The target is a putative PEP-CTERM system TPR-repeat lipoprotein from Roseobacteraceae, and the sequence used may represent a single domain of it.

Target sequence: MNKMEHPVRTLNRLLAILCAGYVTFVGAAHAQGREDDARELLETLREAPVEEAARLTGEILERWSHSGSAALDYLLSRGRDALDAEDYGAAIEHLTALTDHAPDFAEGWNARGTAFFLTERFGLAAADLERALALNPNHFGALSGLGVIYERIDQPKAALQAFEEALKIHPHMEDVRAAVERLRAQTQGVAL

Starting design, a 64-residue minibinder: SRRERLKKRAKKYMKKYKKLRKKIDNGDGDSDDEKKADKLLFKIIYLKVMELRLKAKEEKEEEE

In silico complex, binder last:
């Protein structure tokens, strides 16, 4: 059985280690954390009826798009415009400049992680989304993205954990809820 | 507008995803179908969130 280890399998193992440590760390930091400027909007979102959830989601994401610097916000908008145009090379270039100059701005990492995922660079994508979560433990978009990455790399239990944490923050994401139901049938029925 | 493009694209991907998801859930999908579904799901979640953000930004600008 002398097969060379497939690079994707090695990447999957590394990502699984990062996911397990990260989920534990985020849980502890969340219990200690008190810094999210969108806290009241997030509390309202958790309790809001579904008809209000779309408006609150938009307001939270717009709030998270402001770094405090117009120049850095412009780099974010340049990266997002490039993502929309599917110019992922330009997106990564702009968003790398953003993360270099504002390493404490969660949305920069989330946006670059998105670009890395869409170019199938899953290790880099997961690392960036984990940085976004370390800076903003309530980033339900980054958690949802990690859930999809973990599912894509054959880590369905880690995917389920990430999606479930996203739903604790934002219970109205129907696509994520459907993914949780699917993954529960796939993983937890066996574990029982 | 940019928001309209994101919304149209999200609807397009959602149609593809739902069709593919039914195929997989009925036992007719393969590993390539599951990989495609994962990428579509990521795109859909991202695009829906970005469309909602742009809507909130537009509404704030209209109040000014």
């Amino acid at each position: 059985m002398n097969k060379m280890e497939h690079p994707v399998r090695t990447l999957n193992r590394l990502l699984a280690i990062l996911c397990a440590g990260y989920v534990t760390f985020v849980g502890a930091a969340h219990a200690q954390g008190r810094e999210d400027d969108a806290r009241e909007l997030l509390e309202t979102l958790r309790e809001a009826p579904v008809e209000e959830a779309a408006r609150l989601t938009g307001e939270i994401l717009e709030r998270w798009s402001h770094s405090g610097s117009a120049a850095l916000d412009y780099l974010l908008s340049r990266g997002r415009d490039a993502l929309d145009a599917e110019d992922y090379g330009a997106a990564i270039e702009h968003l790398t400049a953003l993360t270099d100059h504002a390493p404490d701005f969660a949305e920069g990492w989330n946006a670059r992680g998105t670009a890395f995922f869409l170019t199938e660079r899953f290790g880099l994508a997961a690392a960036d989304l984990e940085r976004a979560l370390a800076l903003n433990p309530n980033h339900f978009g980054a958690l949802s993205g990690l859930g999809v990455i973990y599912e894509r790399i054959d880590q369905p239990k880690a995917a389920l954990q990430a999606f479930e944490e996203a739903l604790k923050i934002h219970p109205h994401m129907e696509d994520v809820r459907a993914a949780v139901e699917r993954l529960r049938a796939q993983t937890q029925g066996v574990a029982l | 507008s940019r928001r309209e493009r994101l919304k149209k694209r999200a609807k397009k991907y959602m149609k593809k995803y739902k069709k593919l998801r039914k195929k997989i859930d009925n036992g007719d999908g393969d590993s390539d179908d599951e990989k495609k579904a994962d990428k579509l799901l990521f795109k859909i979640i991202y695009l829906k969130v970005m469309e909602l953000r742009l809507k909130a930004k537009e509404e704030k600008e209209e109040e000014e």

The site was mostly helical. It ran from a stretch of the target containing A54, T57, L61 and E62, past the charged R80, D81 and D84, across a largely nonpolar patch formed by T114, F117, L118, G145 and V148, to an edge bearing E151, R152, D175 and R182. The binder lay against it mainly through helix 2, with helix 1 alongside. All structures and binding outcomes here were computed from models, and none was measured. Mutations always refer to the binder.

## Variant 1

R21L/K35Y/L52F/K57Q was predicted to be very harmful relative to the starting design, the first running best. R21 in helix 1 had rested against target R182. In helix 2, K35 had met target R152, L52 target A54 and T57, and K57 target E62. The model could not place the variant reliably, so there were no new contacts to interpret, and no single mutation could be blamed.

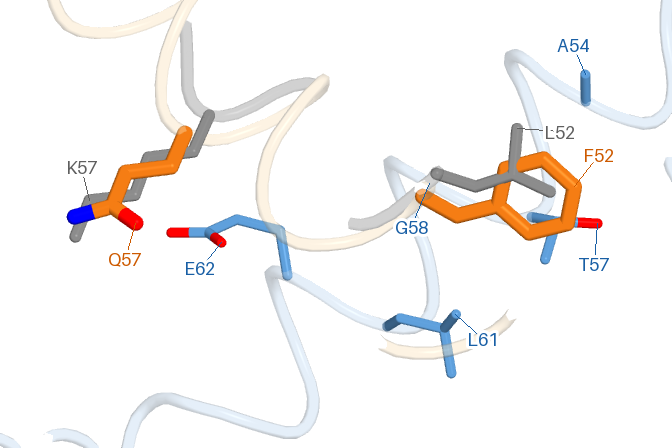
L52F and K57Q near target A54, T57, L61 and E62, with old side chains in gray, new ones in orange and target residues in blue. Only one of the repeated predictions is pictured each time, with dashes for its possible hydrogen bonds; the description keeps to bonds found in a majority of the models.

## Variant 2

Y17A scored far below the starting design. Y17, in helix 1, had only grazed target R182, and alanine kept no consistent contact, while binder L41 gained one with target D175. These small changes did not explain so large a loss. The aromatic ring may have supported the binder's own helices, a role that interface contacts would not reveal.

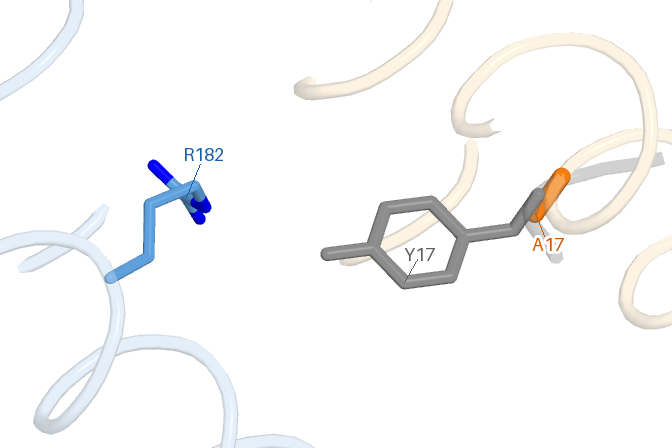
Y17A beside target R182.

## Variant 3

R21N/F42W/V49I/A56S was much less likely to bind, by the model. F42 had occupied the target patch of T114, F117, G145 and V148. Further along helix 2, V49 had touched target L61 and A56 target G58 and E59, while R21 had met target R182. No dependable placement emerged. Tryptophan may have been too large for the patch, but the accompanying mutations left that untested.

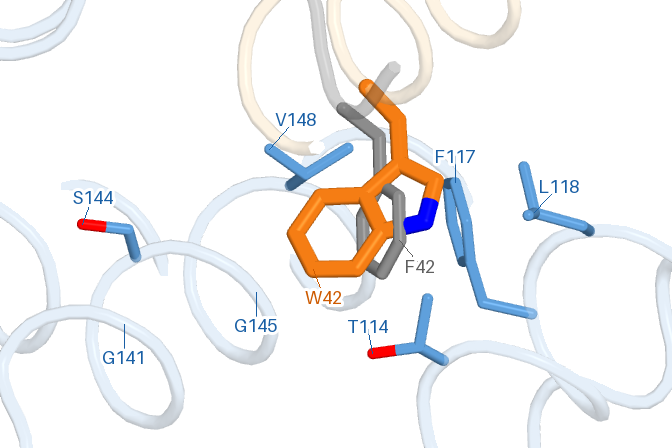
F42W among target T114, F117, L118, G145 and V148.

## Variant 4

R21D/D38N/Y46T/R53Q was expected to hurt badly. It removed the like-charge pairings of R21 with target R182 and of D38 with target E151. It also removed the Y46 ring, which had covered target L83 and T114, and the salt bridge from R53 to target E62. Those losses might have outweighed any electrostatic relief, though the modelled complex was too uncertain to tell. The starting design remained the running best.

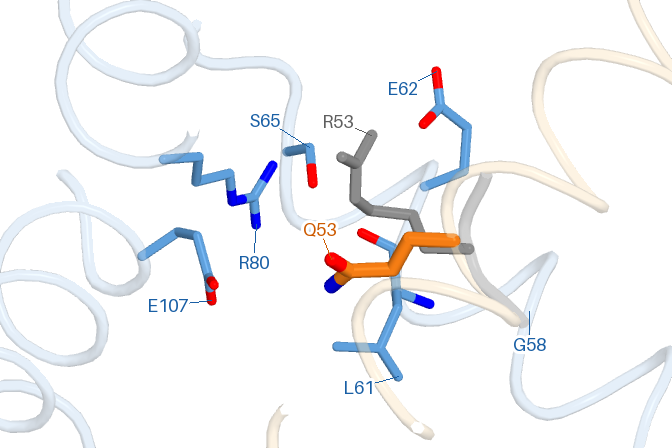
R53Q near target L61, E62 and R80, with the variant laid onto the earlier design's pose.

## Variant 5

K35Q scored below the starting design. The helix 2 lysine had lain against target R152, one positive charge beside another. Glutamine kept the contact and added a hydrogen bond, so the local chemistry looked better and did not account for the result. An apparently repulsive pair was not necessarily worth removing.

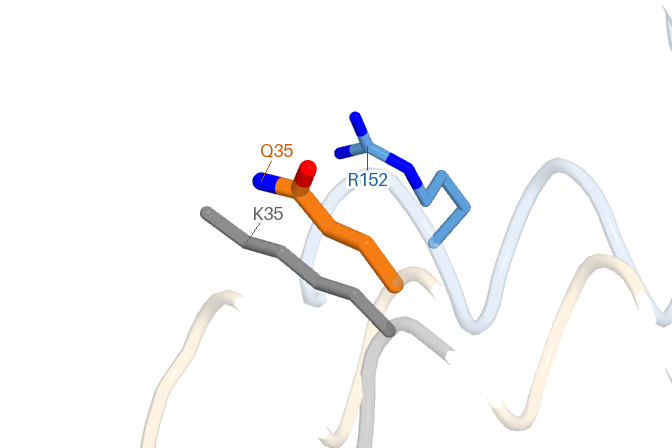
K35Q beside target R152.

## Variant 6

M50R/R53L was predicted to be helpful and became the running best. Both positions were in helix 2. M50 had simply leaned on target R80, whereas R50 also formed a salt bridge with target D84, despite having R80 as a neighbor. L53 kept the old arginine's packing against target L61 and E62, giving up both its salt bridge to E62 and its closeness to R80.

Elsewhere, binder K60 took over the pairing with target E62, R9 paired with target E86, and A56 lost touch with target E59. Moving the positive charge toward the target's aspartates plausibly suited the surface better, although neither mutation was tested alone.

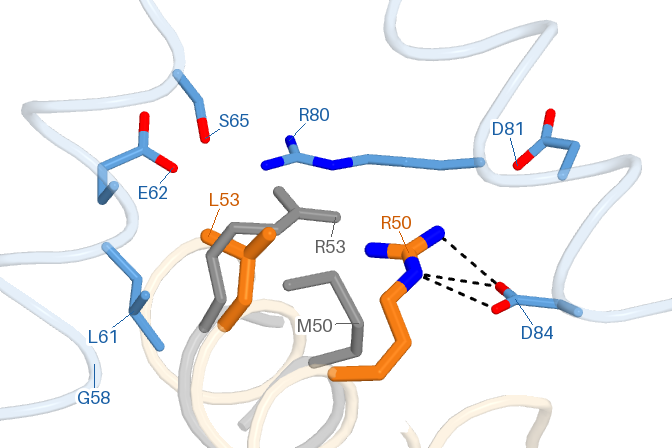
M50R and R53L near target L61, E62, R80, D81 and D84.

## Variant 7

L52D scored above the running best and was carried forward with M50R/R53L. Aspartate met the same target residues as leucine had, A54 and T57, and further back along helix 2, I45 gained contact with target V176. No new salt bridge or hydrogen bond explained the gain. The helix may have settled a little differently, and this position evidently did not require a hydrophobic side chain.

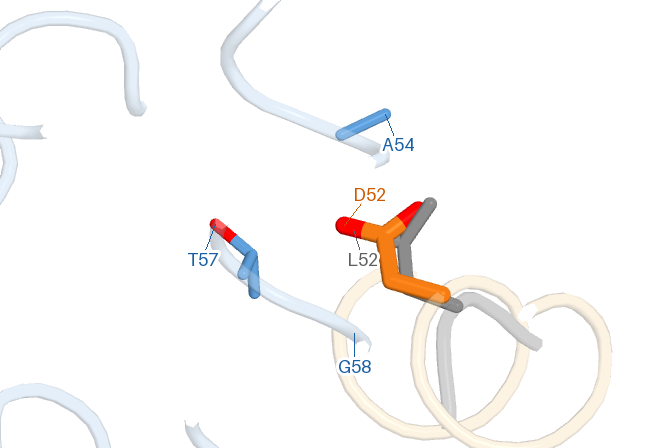
L52D beside target A54, T57 and G58.

## Variant 8

K48E was predicted to be damaging and was not kept. K48, in helix 2, had formed a salt bridge with target D175, and glutamate put a negative charge beside that same acid. Binder L41 gained contact with D175, while I45 lost target V176. Turning attraction into repulsion was the likely cause, and because this mutation came alone, it made a good case for a positive charge here.

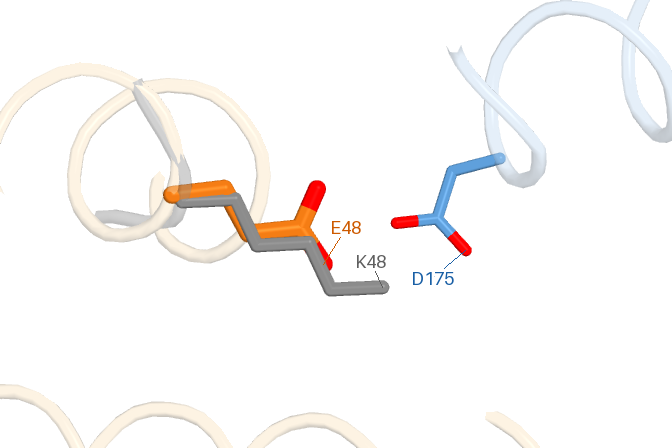
K48E beside target D175.

## Variant 9

D38Y was predicted to be harmless, with no clear gain, and the running best stood. D38, in helix 2, had touched target R152 while sitting near the similarly charged E151. Tyrosine lay against both without that repulsion, but binder I45 lost its contact with target V176. The effects may have offset each other.

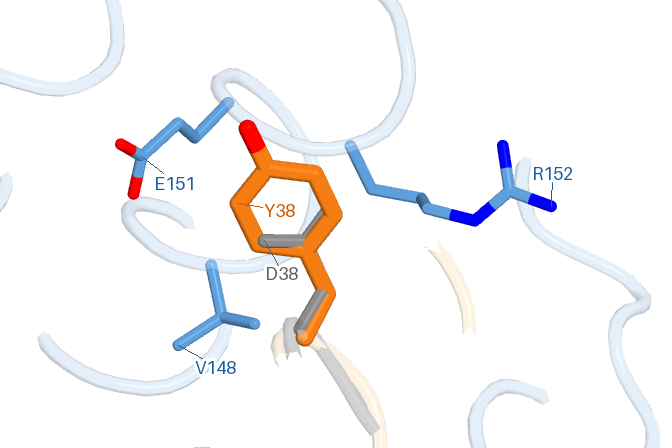
D38Y near target V148, E151 and R152.

## Variant 10

I45L scored about level with the running best and was not adopted at this point. Isoleucine had fitted against target S144 and V176 from the middle of helix 2. Leucine, equal in size but branched differently, only brushed those residues and target V148 and D175. The model seemed fairly indifferent to the exact shape of this nonpolar side chain.

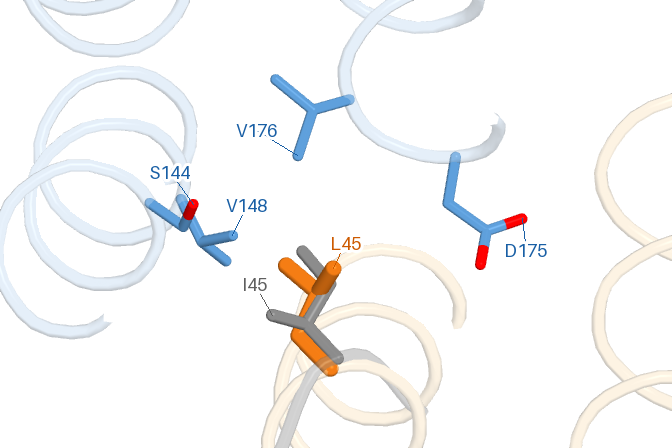
I45L among target S144, V148, D175 and V176.

## Variant 11

D38L/I45L/V49N/K57Q was predicted to be advantageous, and all of these helix 2 mutations entered the running best. L38 shed the negative charge near target E151 and lay across V148, E151 and R152. L45 held target V176, and N49 met target L61 as valine had. K57, by then close to the positive target R80, became a neutral glutamine that just reached target E62.

Wider nonpolar contact and less repulsion offered a reasonable explanation. However, I45L alone had made no difference, nor had removing the charge at position 38 with tyrosine, so the credit belonged to the combination.

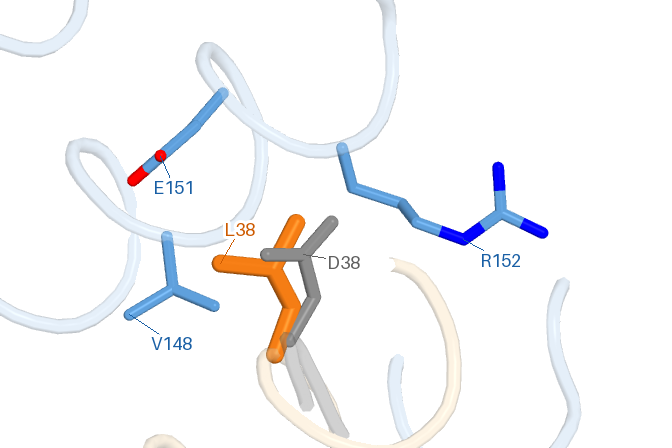
D38L near target V148, E151 and R152.

## Variant 12

R2F/L53H was predicted to be tolerated, leaving the running best unchanged. Near the start of helix 1, R2 had formed salt bridges with target D81 and D84, whereas phenylalanine merely rested on D84. H53 preserved the contacts with target L61 and E62 and added a hydrogen bond to E62, as did binder Q57. Either these gains balanced the lost bridges or neither mattered much.

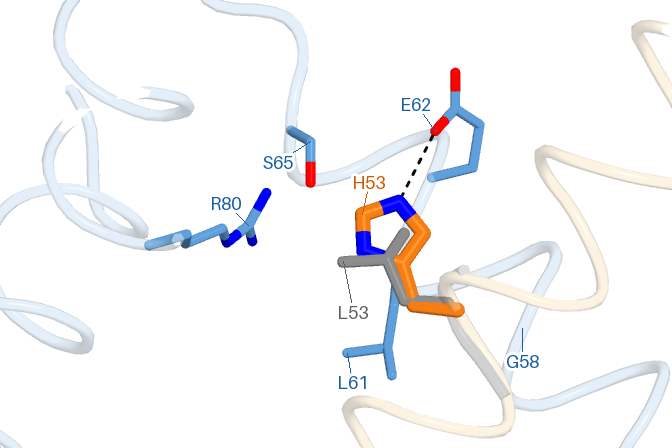
L53H near target L61, E62 and R80.

## Variant 13

Y13L/L41R/A56G/K60W was less likely to bind than the running best, by the model, and was set aside. In helix 1, Y13L lost a hydrogen bond to target E86. In helix 2, L41R traded nonpolar contact with target V148 for a salt bridge to E151, close to the positive R182. A56G lost target G58, and K60W lost a salt bridge to target E62 and a hydrogen bond to H66.

Binder L45 also left target V176, though Q57 gained a hydrogen bond to target E62. The new polar contacts apparently failed to repay these scattered losses, and glycine may also have loosened the helix.

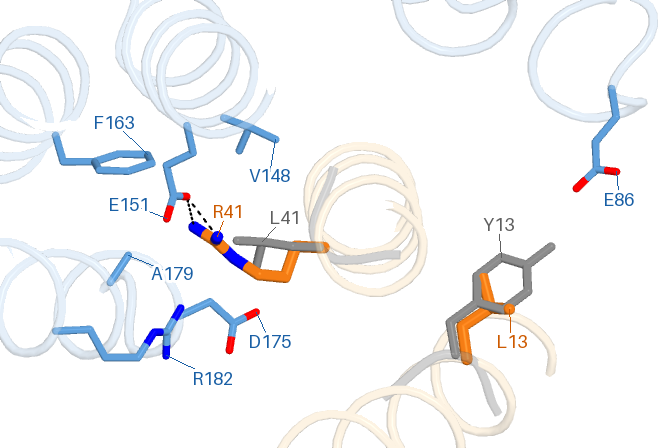
L41R and Y13L near target E86, V148, E151 and R182.

## Variant 14

R2H/F42M was expected neither to help nor to hurt, and was not retained. H2 replaced the salt bridges to target D81 and D84 with a hydrogen bond to D84. M42 touched the same target residues as phenylalanine: T114, F117, L118, G145 and V148. Binder Y46 gained a hydrogen bond to the backbone of target R80, L53 reached R80 too, and L45 lost target V176. A flexible nonpolar chain thus seemed able to stand in for the aromatic ring.

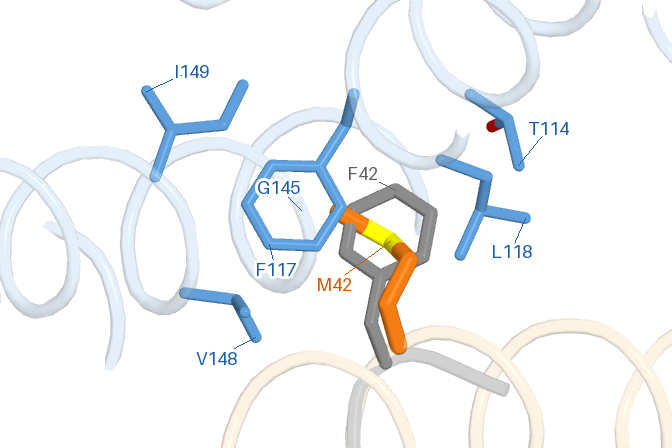
F42M among target T114, F117, L118, G145 and V148.

## Variant 15

Y13L/L53S scored much the same as the running best, which stayed in place. L13 again lacked the hydrogen bond to target E86. The small S53 kept target L61 but no longer reached E62, and binder K60 lost its salt bridge to that residue. These contacts therefore looked dispensable, suggesting that Y13L was not the main problem in variant 13.

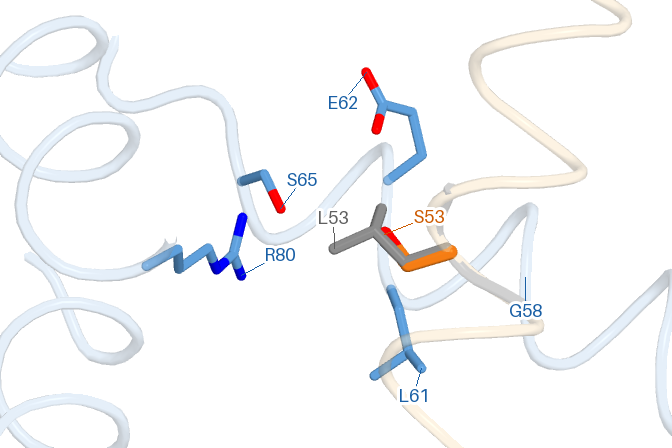
L53S near target L61, E62 and R80.

## Variant 16

L6N/R9N/M14H/D52Y was predicted to be neutral and was not carried forward. In helix 1, N6 kept leucine's contact with target D84 and added a hydrogen bond. N9 lost arginine's hydrogen bond to the D84 backbone and its salt bridge to target E86, while H14, like methionine, only skimmed target D175. In helix 2, Y52 met target A54 and T57 as aspartate had. Binder R2 settled against target D84, and L45 lost target V176. These helix 1 positions appeared forgiving, and position 52 could accommodate a ring in this setting.

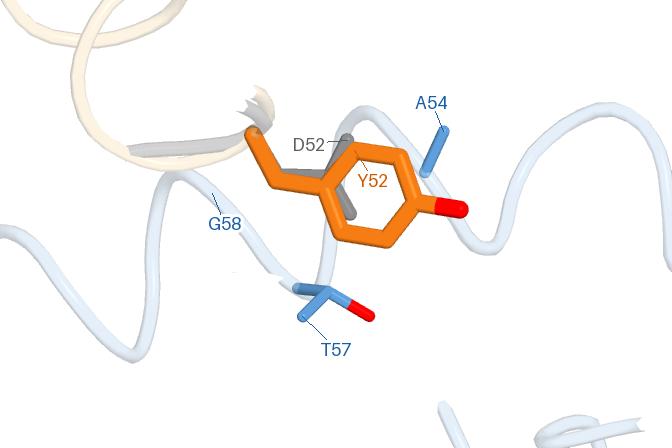
D52Y beside target A54, T57 and G58.

## Variant 17

K35Q/Y46K/D52F/L53Y was predicted to be severely damaging. The binder shifted, and none of the mutated helix 2 residues held a consistent contact. Position 35 lost target R152, position 52 lost A54 and T57, and position 53 lost L61 and E62. Y46K gave up contact with target L83 and T114 and a hydrogen bond to D84. Binder K39 and L45 also left target L118 and V176.

K35Q had already been unfavorable alone. Y46 was another suspect, since both variants replacing it fared very poorly, but it was never mutated by itself.

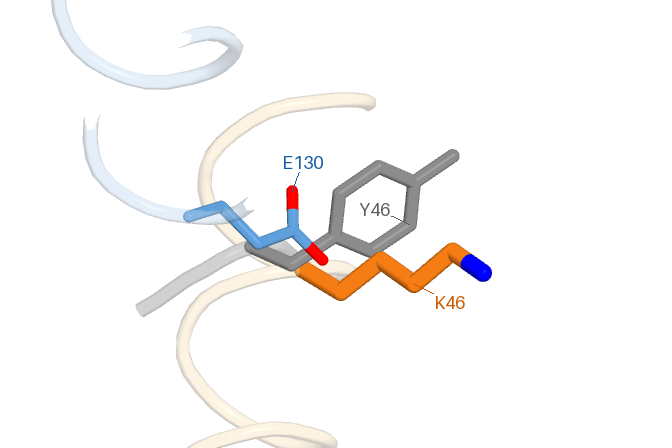
Y46K with target E130, shown with the old binder laid onto the new pose.

## The final design

The overall best was variant 11, carrying D38L/I45L/V49N/M50R/L52D/R53L/K57Q. It was predicted to be far more likely to bind than the starting design, and its interface was modelled with confidence.

Final sequence: SRRERLKKRAKKYMKKYKKLRKKIDNGDGDSDDEKKALKLLFKILYLKNREDLLKAQEEKEEEE

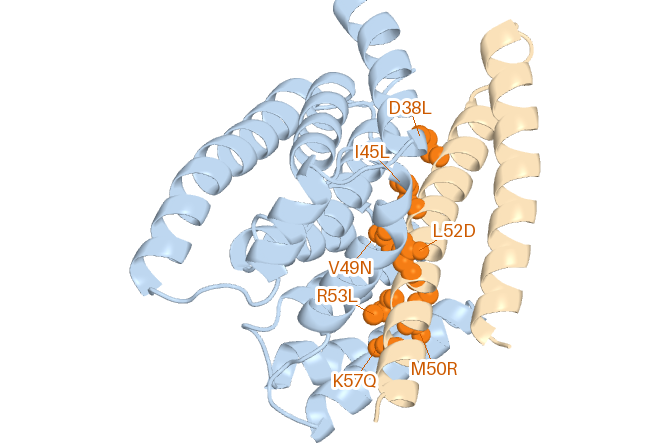
The whole final complex, with the target in pale blue, the binder in pale orange and side chains that differ from the start as orange spheres.

## What this target wants

The predictions favored an interface carried by helix 2, with a nonpolar center. Phenylalanine or methionine at binder position 42 covered the target patch around F117, flanked by leucines at 38 and 41 against target V148 and leucine or isoleucine at 45 near target V176. Tyrosine at 46 appeared worth keeping over target L83 and T114.

Around that center, the model favored lysine at 48 opposite target D175, and arginine at 50 by target D81 and D84 together with an uncharged residue at 53. Aspartate was preferred to leucine at 52, though a negative charge did not appear essential there. Binder positions 2, 6, 9, 13 and 14 accepted changes in the combinations tried.

The clearest things to avoid, by these predictions, were an acid at 48, alanine in place of Y17 and glutamine in place of K35. Replacing R21 or Y46, or putting tryptophan at 42, also looked risky, but those mutations appeared only alongside others, so their individual costs remained unknown.